Scientist: The target is the tail terminator, with this sequence: MTEPLDDEEPETPEPPEPEILNEGPADAETFVVKWLGEVYRAANTRRPGDPLPFLLIQQVAGKENLDESTADPVVQVDILCDKVDGEDAARDIKDRVHRRMLLLGRYLEMDGTLDWMKVFESPRRLEYTNDKVIRYTARYQFGQTYEQIA

The starting minibinder is: SDFDYDPKSQLMYRFIKVRLKELAKYDPKAAKALEKALEKAKKDHDEERMKQVARLIRLALEKAKKEAEAAQ

Backbone model:
Amino acid sequence: MTEPLDDEEPETPEPPEPEILNEGPADAETFVVKWLGEVYRAANTRRPGDPLPFLLIQQVAGKENLDESTADPVVQVDILCDKVDGEDAARDIKDRVHRRMLLLGRYLEMDGTLDWMKVFESPRRLEYTNDKVIRYTARYQFGQTYEQIA
Amino acid sequence: SDFDYDPKSQLMYRFIKVRLKELAKYDPKAAKALEKALEKAKKDHDEERMKQVARLIRLALEKAKKEAEAAQ
Repeated sequence: MTEPLDDEEPETPEPPEPEILNEGPADAETFVVKWLGEVYRAANTRRPGDPLPFLLIQQVAGKENLDESTADPVVQVDILCDKVDGEDAARDIKDRVHRRMLLLGRYLEMDGTLDWMKVFESPRRLEYTNDKVIRYTARYQFGQTYEQIA
Repeated sequence: SDFDYDPKSQLMYRFIKVRLKELAKYDPKAAKALEKALEKAKKDHDEERMKQVARLIRLALEKAKKEAEAAQ
């Protein structure tokens, strides 16, 4: 037997607790931007001069349940159309956008980040600050389970 | 007709059914049990229960896909 050692092998230090929660829901705005971007220009920020039609995607509400690690964001889709193209064109675009969102109920590949989705408010006409723009707004809600944040 | 679009539950139900059909490819017993739960929630107009079933389906599907990948 070797002599007793006074020194212990140092333990690997445990990482400190994070200052910010290291889990959360996936970005519902990004998902909707990608889905609608296949049919019209879509983004979560609109710059002056961005061409119309344009789909502005913003999360506007939602509850989180920390005990269940879930979120249920409400994502607003603003459908912005050029008044020069006329009321009928804007209505057609709004209907196509809504039907694109409803198609999600039939897509096998919408996985991984969403538990469920629903229409929160169907598209409706709403005034816009630029009076040369026709606006329809719709809201959709998603159920998400938190993921680890790398 | 646009009345086909029930904003509270119709899209949610369709979404869950797609996921349930995929789950059935991996775990038909779980898919059958969860389908029964889903249909009861729909009949009862119990949206919160539909949300819970949807989460269970996604978790079961995620597990089944991971097990299938590990078996390669």

Colleague: All structures and outcomes here are computed, not measured.

Scientist: Binder Lys51, in helix 3, rests against target Trp116, near the similarly charged Lys118. Does the p.Lys51Ser candidate hold on more tightly?

Colleague: Seemingly not; its predicted grip loosens sharply, and no reliable pose emerges. The long side chain's packing probably matters more than the charge repulsion.

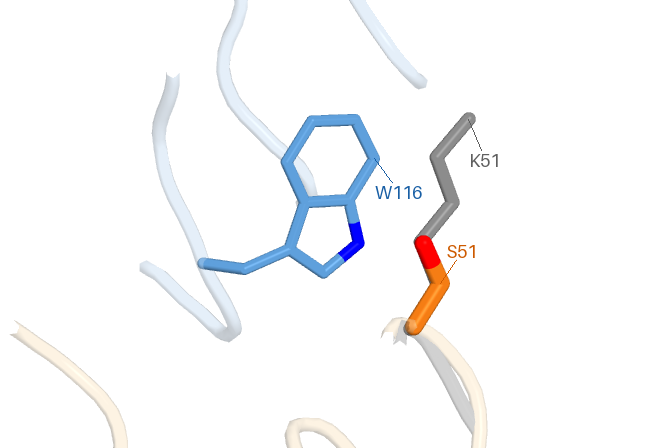
The p.Lys51Ser site beside target Trp116, with the old side chain gray, the new orange and the target blue. Throughout, dashed lines are the polar contacts of just the one model drawn; the discussion ignores those that don't recur across predictions.

Scientist: Binder Asp2, in a loop, has no lasting target contact. True or false: p.Asp2Gln would cost some binding.

Colleague: False; predicted binding is about the same. Glutamine makes no lasting contact either, and the baseline stays.

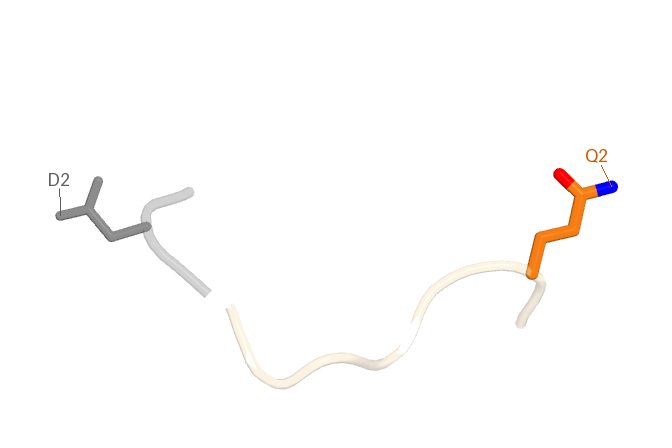
The p.Asp2Gln site, with no target residue nearby.

Scientist: Binder Val18 touches target Arg106 and Leu108, and binder Lys51 meets Trp116. Binder Arg55 salt-bridges target Glu68, hydrogen-bonds to its backbone and touches Thr70 and Asp115. Is p.Val18Leu + p.Lys51Thr + p.Arg55Lys bad news?

Colleague: Yes, modelled binding suffers badly, leaving the pose uncertain. Losing lysine's reach or arginine's hydrogen bonds could matter, but no single mutation can be blamed.

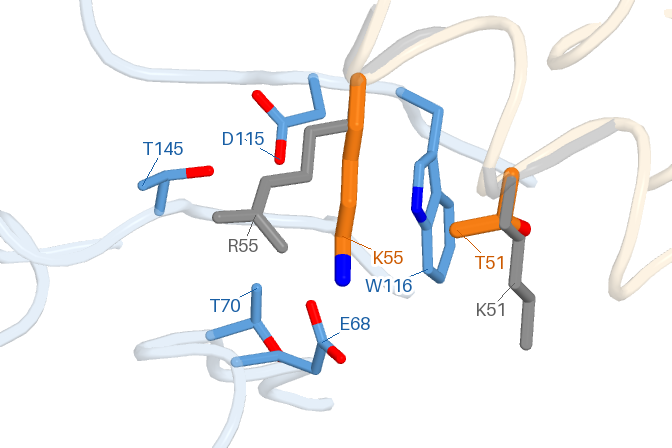
The p.Lys51Thr + p.Arg55Lys sites with target Glu68, Thr70, Asp115, Trp116 and Thr145.

Scientist: Binder Phe15, in helix 1, lies against target Gly105, Leu114, Trp116 and Met117. I'm considering ordering p.Phe15Leu. Does it bind better or worse than the baseline?

Colleague: Far worse, in prediction, with no dependable placement. Leucine probably cannot fill the space the aromatic ring occupies.

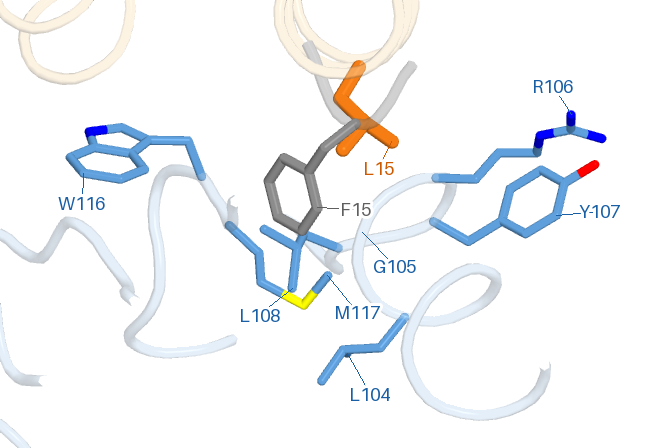
The p.Phe15Leu site with target Leu104 through Leu108, Trp116 and Met117.

Scientist: Binder Arg14 sits near target Arg106, binder Arg19 hydrogen-bonds to target Leu114's backbone, and binder Arg55 pairs with target Glu68. Does p.Arg14Gln + p.Arg19Ile + p.Arg55Asn strengthen binding?

Colleague: No, predicted binding gets much weaker, and the pose is unresolved. Lost polar contacts may outweigh any relief of repulsion at position 14, though the effects cannot be separated.

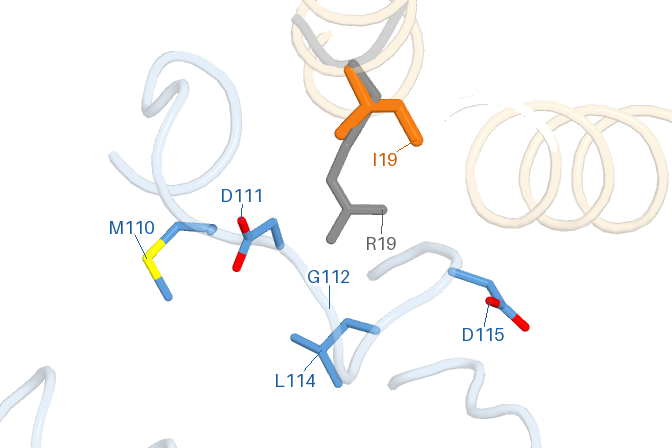
The p.Arg19Ile site with target Met110, Asp111, Gly112, Leu114 and Asp115.

Scientist: Binder Ile16, in helix 1, makes no consistent target contact. Does p.Ile16Thr tighten the hold?

Colleague: Seemingly yes; predicted binding improves, making this the baseline. Threonine also stays off the target, but binder Arg19 gains a hydrogen bond to target Asp115's backbone, suggesting an indirect effect.

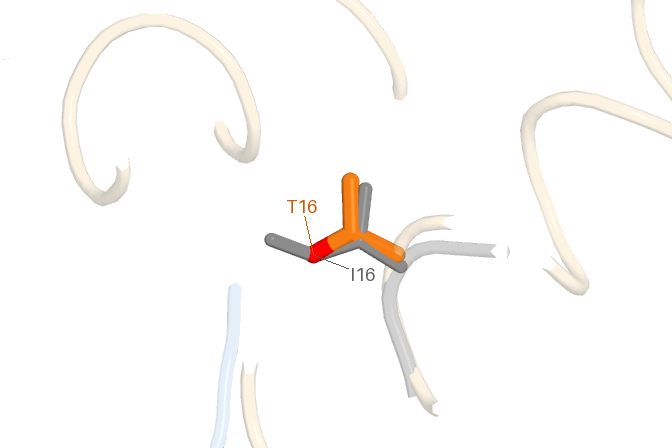
The p.Ile16Thr site, with no target residue nearby.

Scientist: Binder Phe15 now touches target Asp115 alongside its earlier partners. True or false: p.Phe15Leu would cost this baseline some binding.

Colleague: True, the predicted loss is large, again without a trustworthy pose. The same result in both backgrounds suggests that hydrophobicity alone cannot replace the ring.

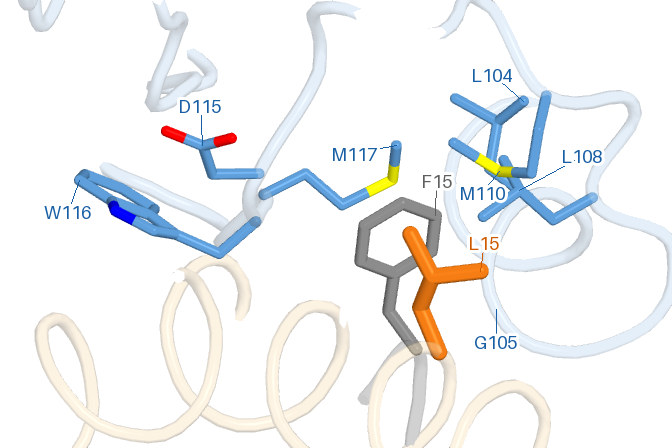
The p.Phe15Leu site with target residues including Gly105, Asp115, Trp116 and Met117.

Scientist: Binder Ala54, in helix 3, sits against target Trp116. Real talk, is p.Ala54Glu bad news for binding?

Colleague: Yes, computed binding suffers greatly, and no clear arrangement appears. Glutamate probably forces bulk and charge into a snug spot suited to a methyl group.

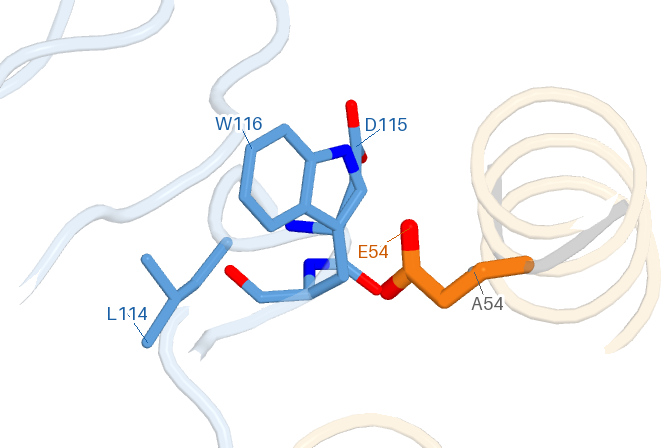
The p.Ala54Glu site with target Leu114, Asp115 and Trp116.

Scientist: Binder Tyr5 is a loop residue without a regular target partner. If I order p.Tyr5Phe, should I expect better or worse binding?

Colleague: Worse; predicted binding drops steeply, with no convincing pose. Only a hydroxyl is removed, and the interface contacts don't explain the loss.

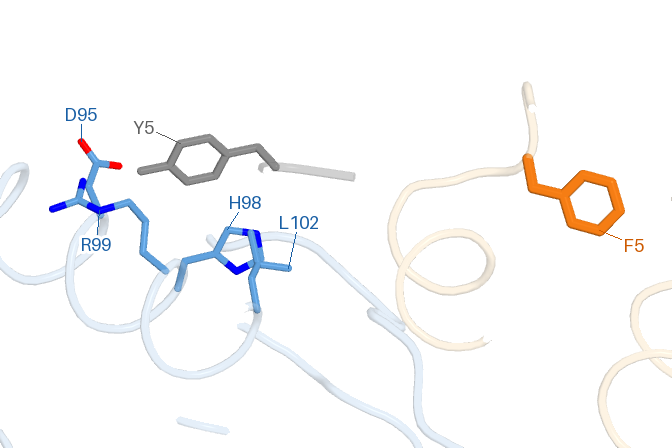
The p.Tyr5Phe site with target Asp95, His98, Arg99 and Leu102.

Scientist: Neighbouring binder Asp4 also lacks a stable target contact. Does p.Asp4Tyr strengthen binding?

Colleague: No, modelled binding gets weaker. Tyrosine finds no steady partner either, so the contacts offer no explanation.

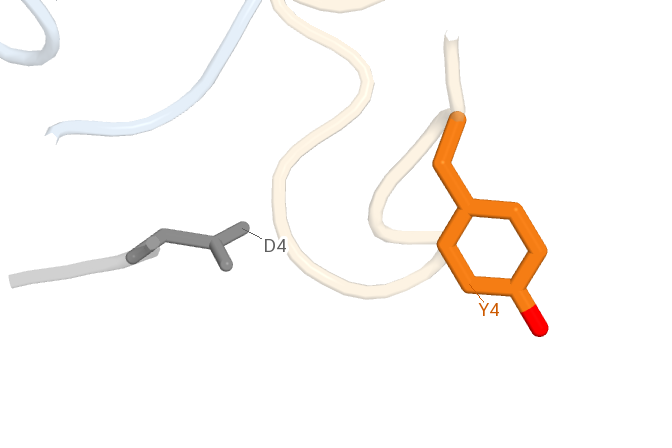
The p.Asp4Tyr site, with no target residue nearby.

Scientist: Binder Val18, in helix 1, now only grazes target Gly105 and Arg106. Does the p.Val18Lys candidate hold on more tightly?

Colleague: Seemingly not; its predicted grip is far looser and its placement uncertain. A long, positive side chain may be repelled by target Arg106.

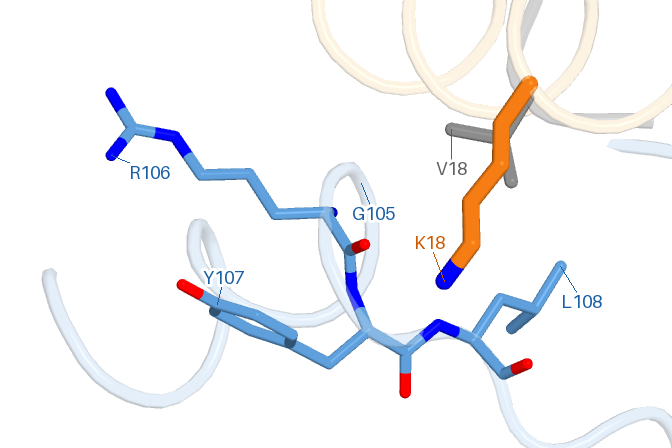
The p.Val18Lys site with target Gly105, Arg106, Tyr107 and Leu108.

Scientist: Binder Arg58, in helix 3, lies along target Gly112 through Asp115, hydrogen-bonding to Gly112's backbone and salt-bridging Asp115. True or false: p.Arg58Lys would cost binding.

Colleague: True, much of the predicted binding is lost, and no settled pose results. Lysine keeps the charge, so arginine's flat, branched hydrogen-bonding group probably matters.

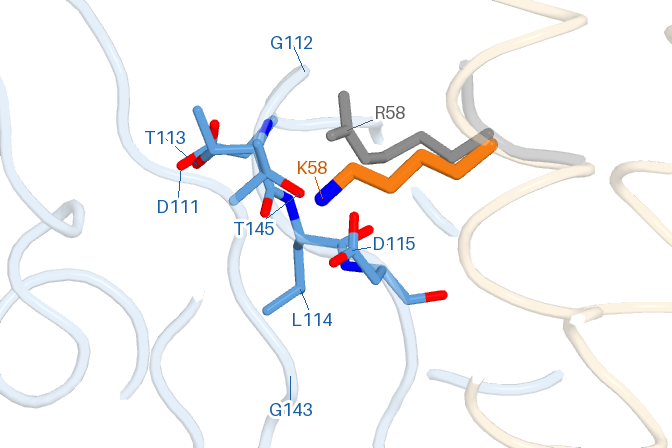
The p.Arg58Lys site with target Asp111 through Asp115, Gly143 and Thr145.

Scientist: Binder Met12, in helix 1, touches target Trp116 and Lys118 and shares a backbone hydrogen bond with Met117. Is p.Met12Phe bad news?

Colleague: No, good news: predicted binding rises, and this becomes the baseline. Phenylalanine keeps the Trp116 contact and backbone bond but leaves Lys118. Binder Leu11 now also reaches target Leu104 and Val119, and binder Lys51 is no longer close to target Lys118. The ring may seat the helix better.

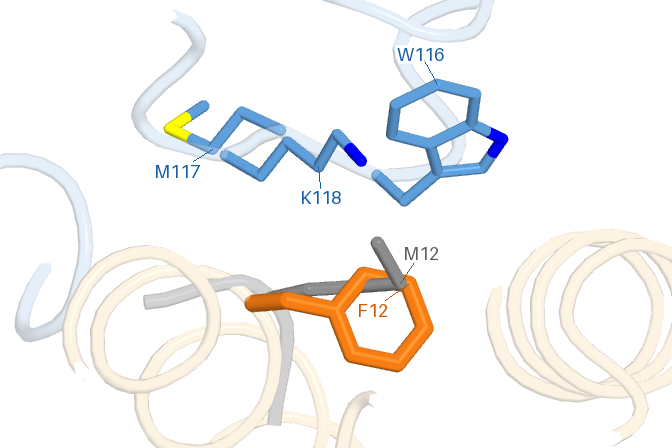
The p.Met12Phe site with target Trp116, Met117 and Lys118.

Scientist: With binder Phe12 against target Trp116 and bonded to Met117, I'm weighing an order for p.Phe12Trp. Better or worse than the baseline?

Colleague: Worse; computed binding drops sharply. The pose shifts, and tryptophan touches target Lys118 in place of both former partners. Binder Phe15 gains target Leu104, but binder Leu11 loses Leu104, Lys118 and Val119. The double ring is probably too large.

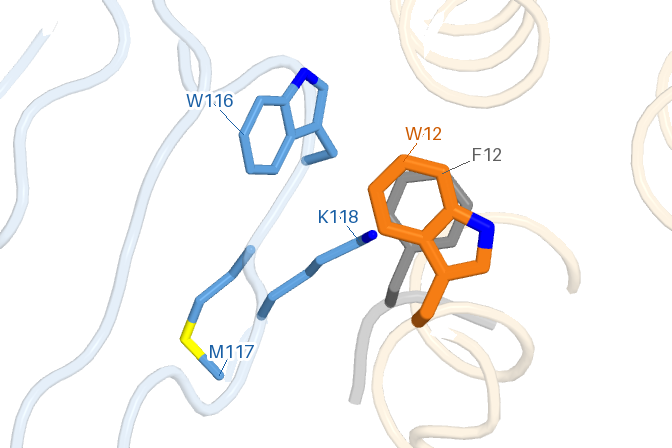
The p.Phe12Trp site with target Trp116, Met117 and Lys118.

Scientist: Binder Leu11, in helix 1, nestles among target Leu102, Leu104, Met117, Lys118 and Val119. Does p.Leu11Ile strengthen binding?

Colleague: No, predicted binding gets much weaker. Isoleucine retains only Leu102 and Met117. Binder Phe15 picks up target Leu104, and binder Lys51 again approaches target Lys118. Branching nearer the backbone likely fits this hydrophobic patch poorly.

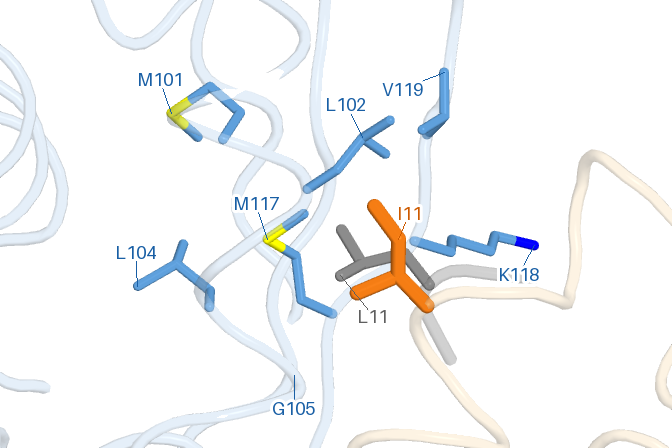
The p.Leu11Ile site with target residues including Leu102, Leu104, Met117, Lys118 and Val119.

Scientist: Binder Ser9, in a loop, and Ala37, in helix 2, lack persistent target contacts, while binder Val18 now touches target Leu108. Does p.Ser9Asn + p.Val18Ser + p.Ala37Glu hold on more tightly?

Colleague: Seemingly yes; predicted binding improves, and all three mutations join the baseline. Binder Asn9 and Ser18 hydrogen-bond to the backbones of target Val119 and Gly105 respectively, while binder Glu37 has no regular target partner. Binder Phe15 adds a backbone hydrogen bond with target Gly105, and binder Arg58 reaches target Met110. The new bonds plausibly help, but no mutation's contribution is isolated.

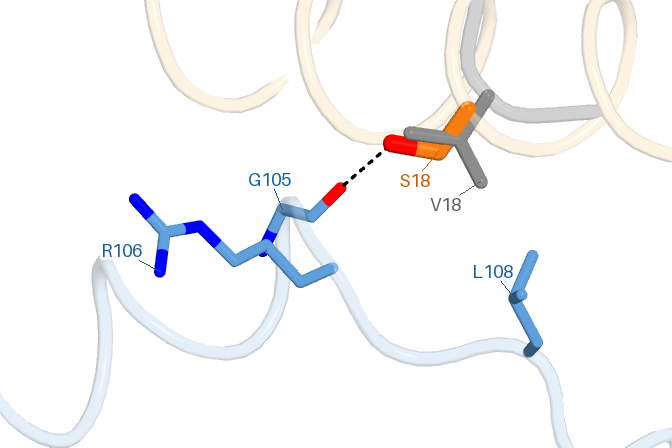
The p.Val18Ser site with target Gly105, Arg106 and Leu108.

Scientist: Which design is best overall?

Colleague: The one carrying p.Ser9Asn + p.Met12Phe + p.Ile16Thr + p.Val18Ser + p.Ala37Glu, which has a confidently modelled interface and is predicted to bind far better than the start. Its sequence is: SDFDYDPKNQLFYRFTKSRLKELAKYDPKAAKALEKELEKAKKDHDEERMKQVARLIRLALEKAKKEAEAAQ

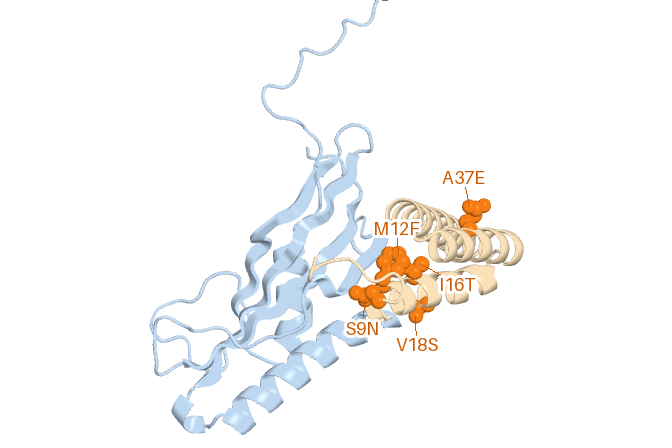
The final complex, with the target pale blue, the binder pale orange and the mutated side chains as orange spheres.

Scientist: What does this target want from a binder?

Colleague: The predictions favor closely fitted hydrophobic side chains around target Leu102, Leu104, Trp116 and Met117. On the binder, that means leucine at 11, phenylalanine at 12 and 15, a small alanine at 54 and lysine's long chain at 51.

Around that core, they favor polar contacts: binder Arg55 paired with target Glu68, binder Arg58 with target Asp115, and binder Asn9, Ser18 and Arg19 bonded to the target's backbone. Of these, only Arg58 is supported by a mutation made alone. Binder Thr16 appears to help indirectly.

They disfavor glutamate at binder position 54, lysine at 18 and tryptophan at 12. Even conservative swaps at 11, 15 and 58 carry large predicted costs, and binder Asp4 and Tyr5 appear worth keeping despite lacking steady contact with the target.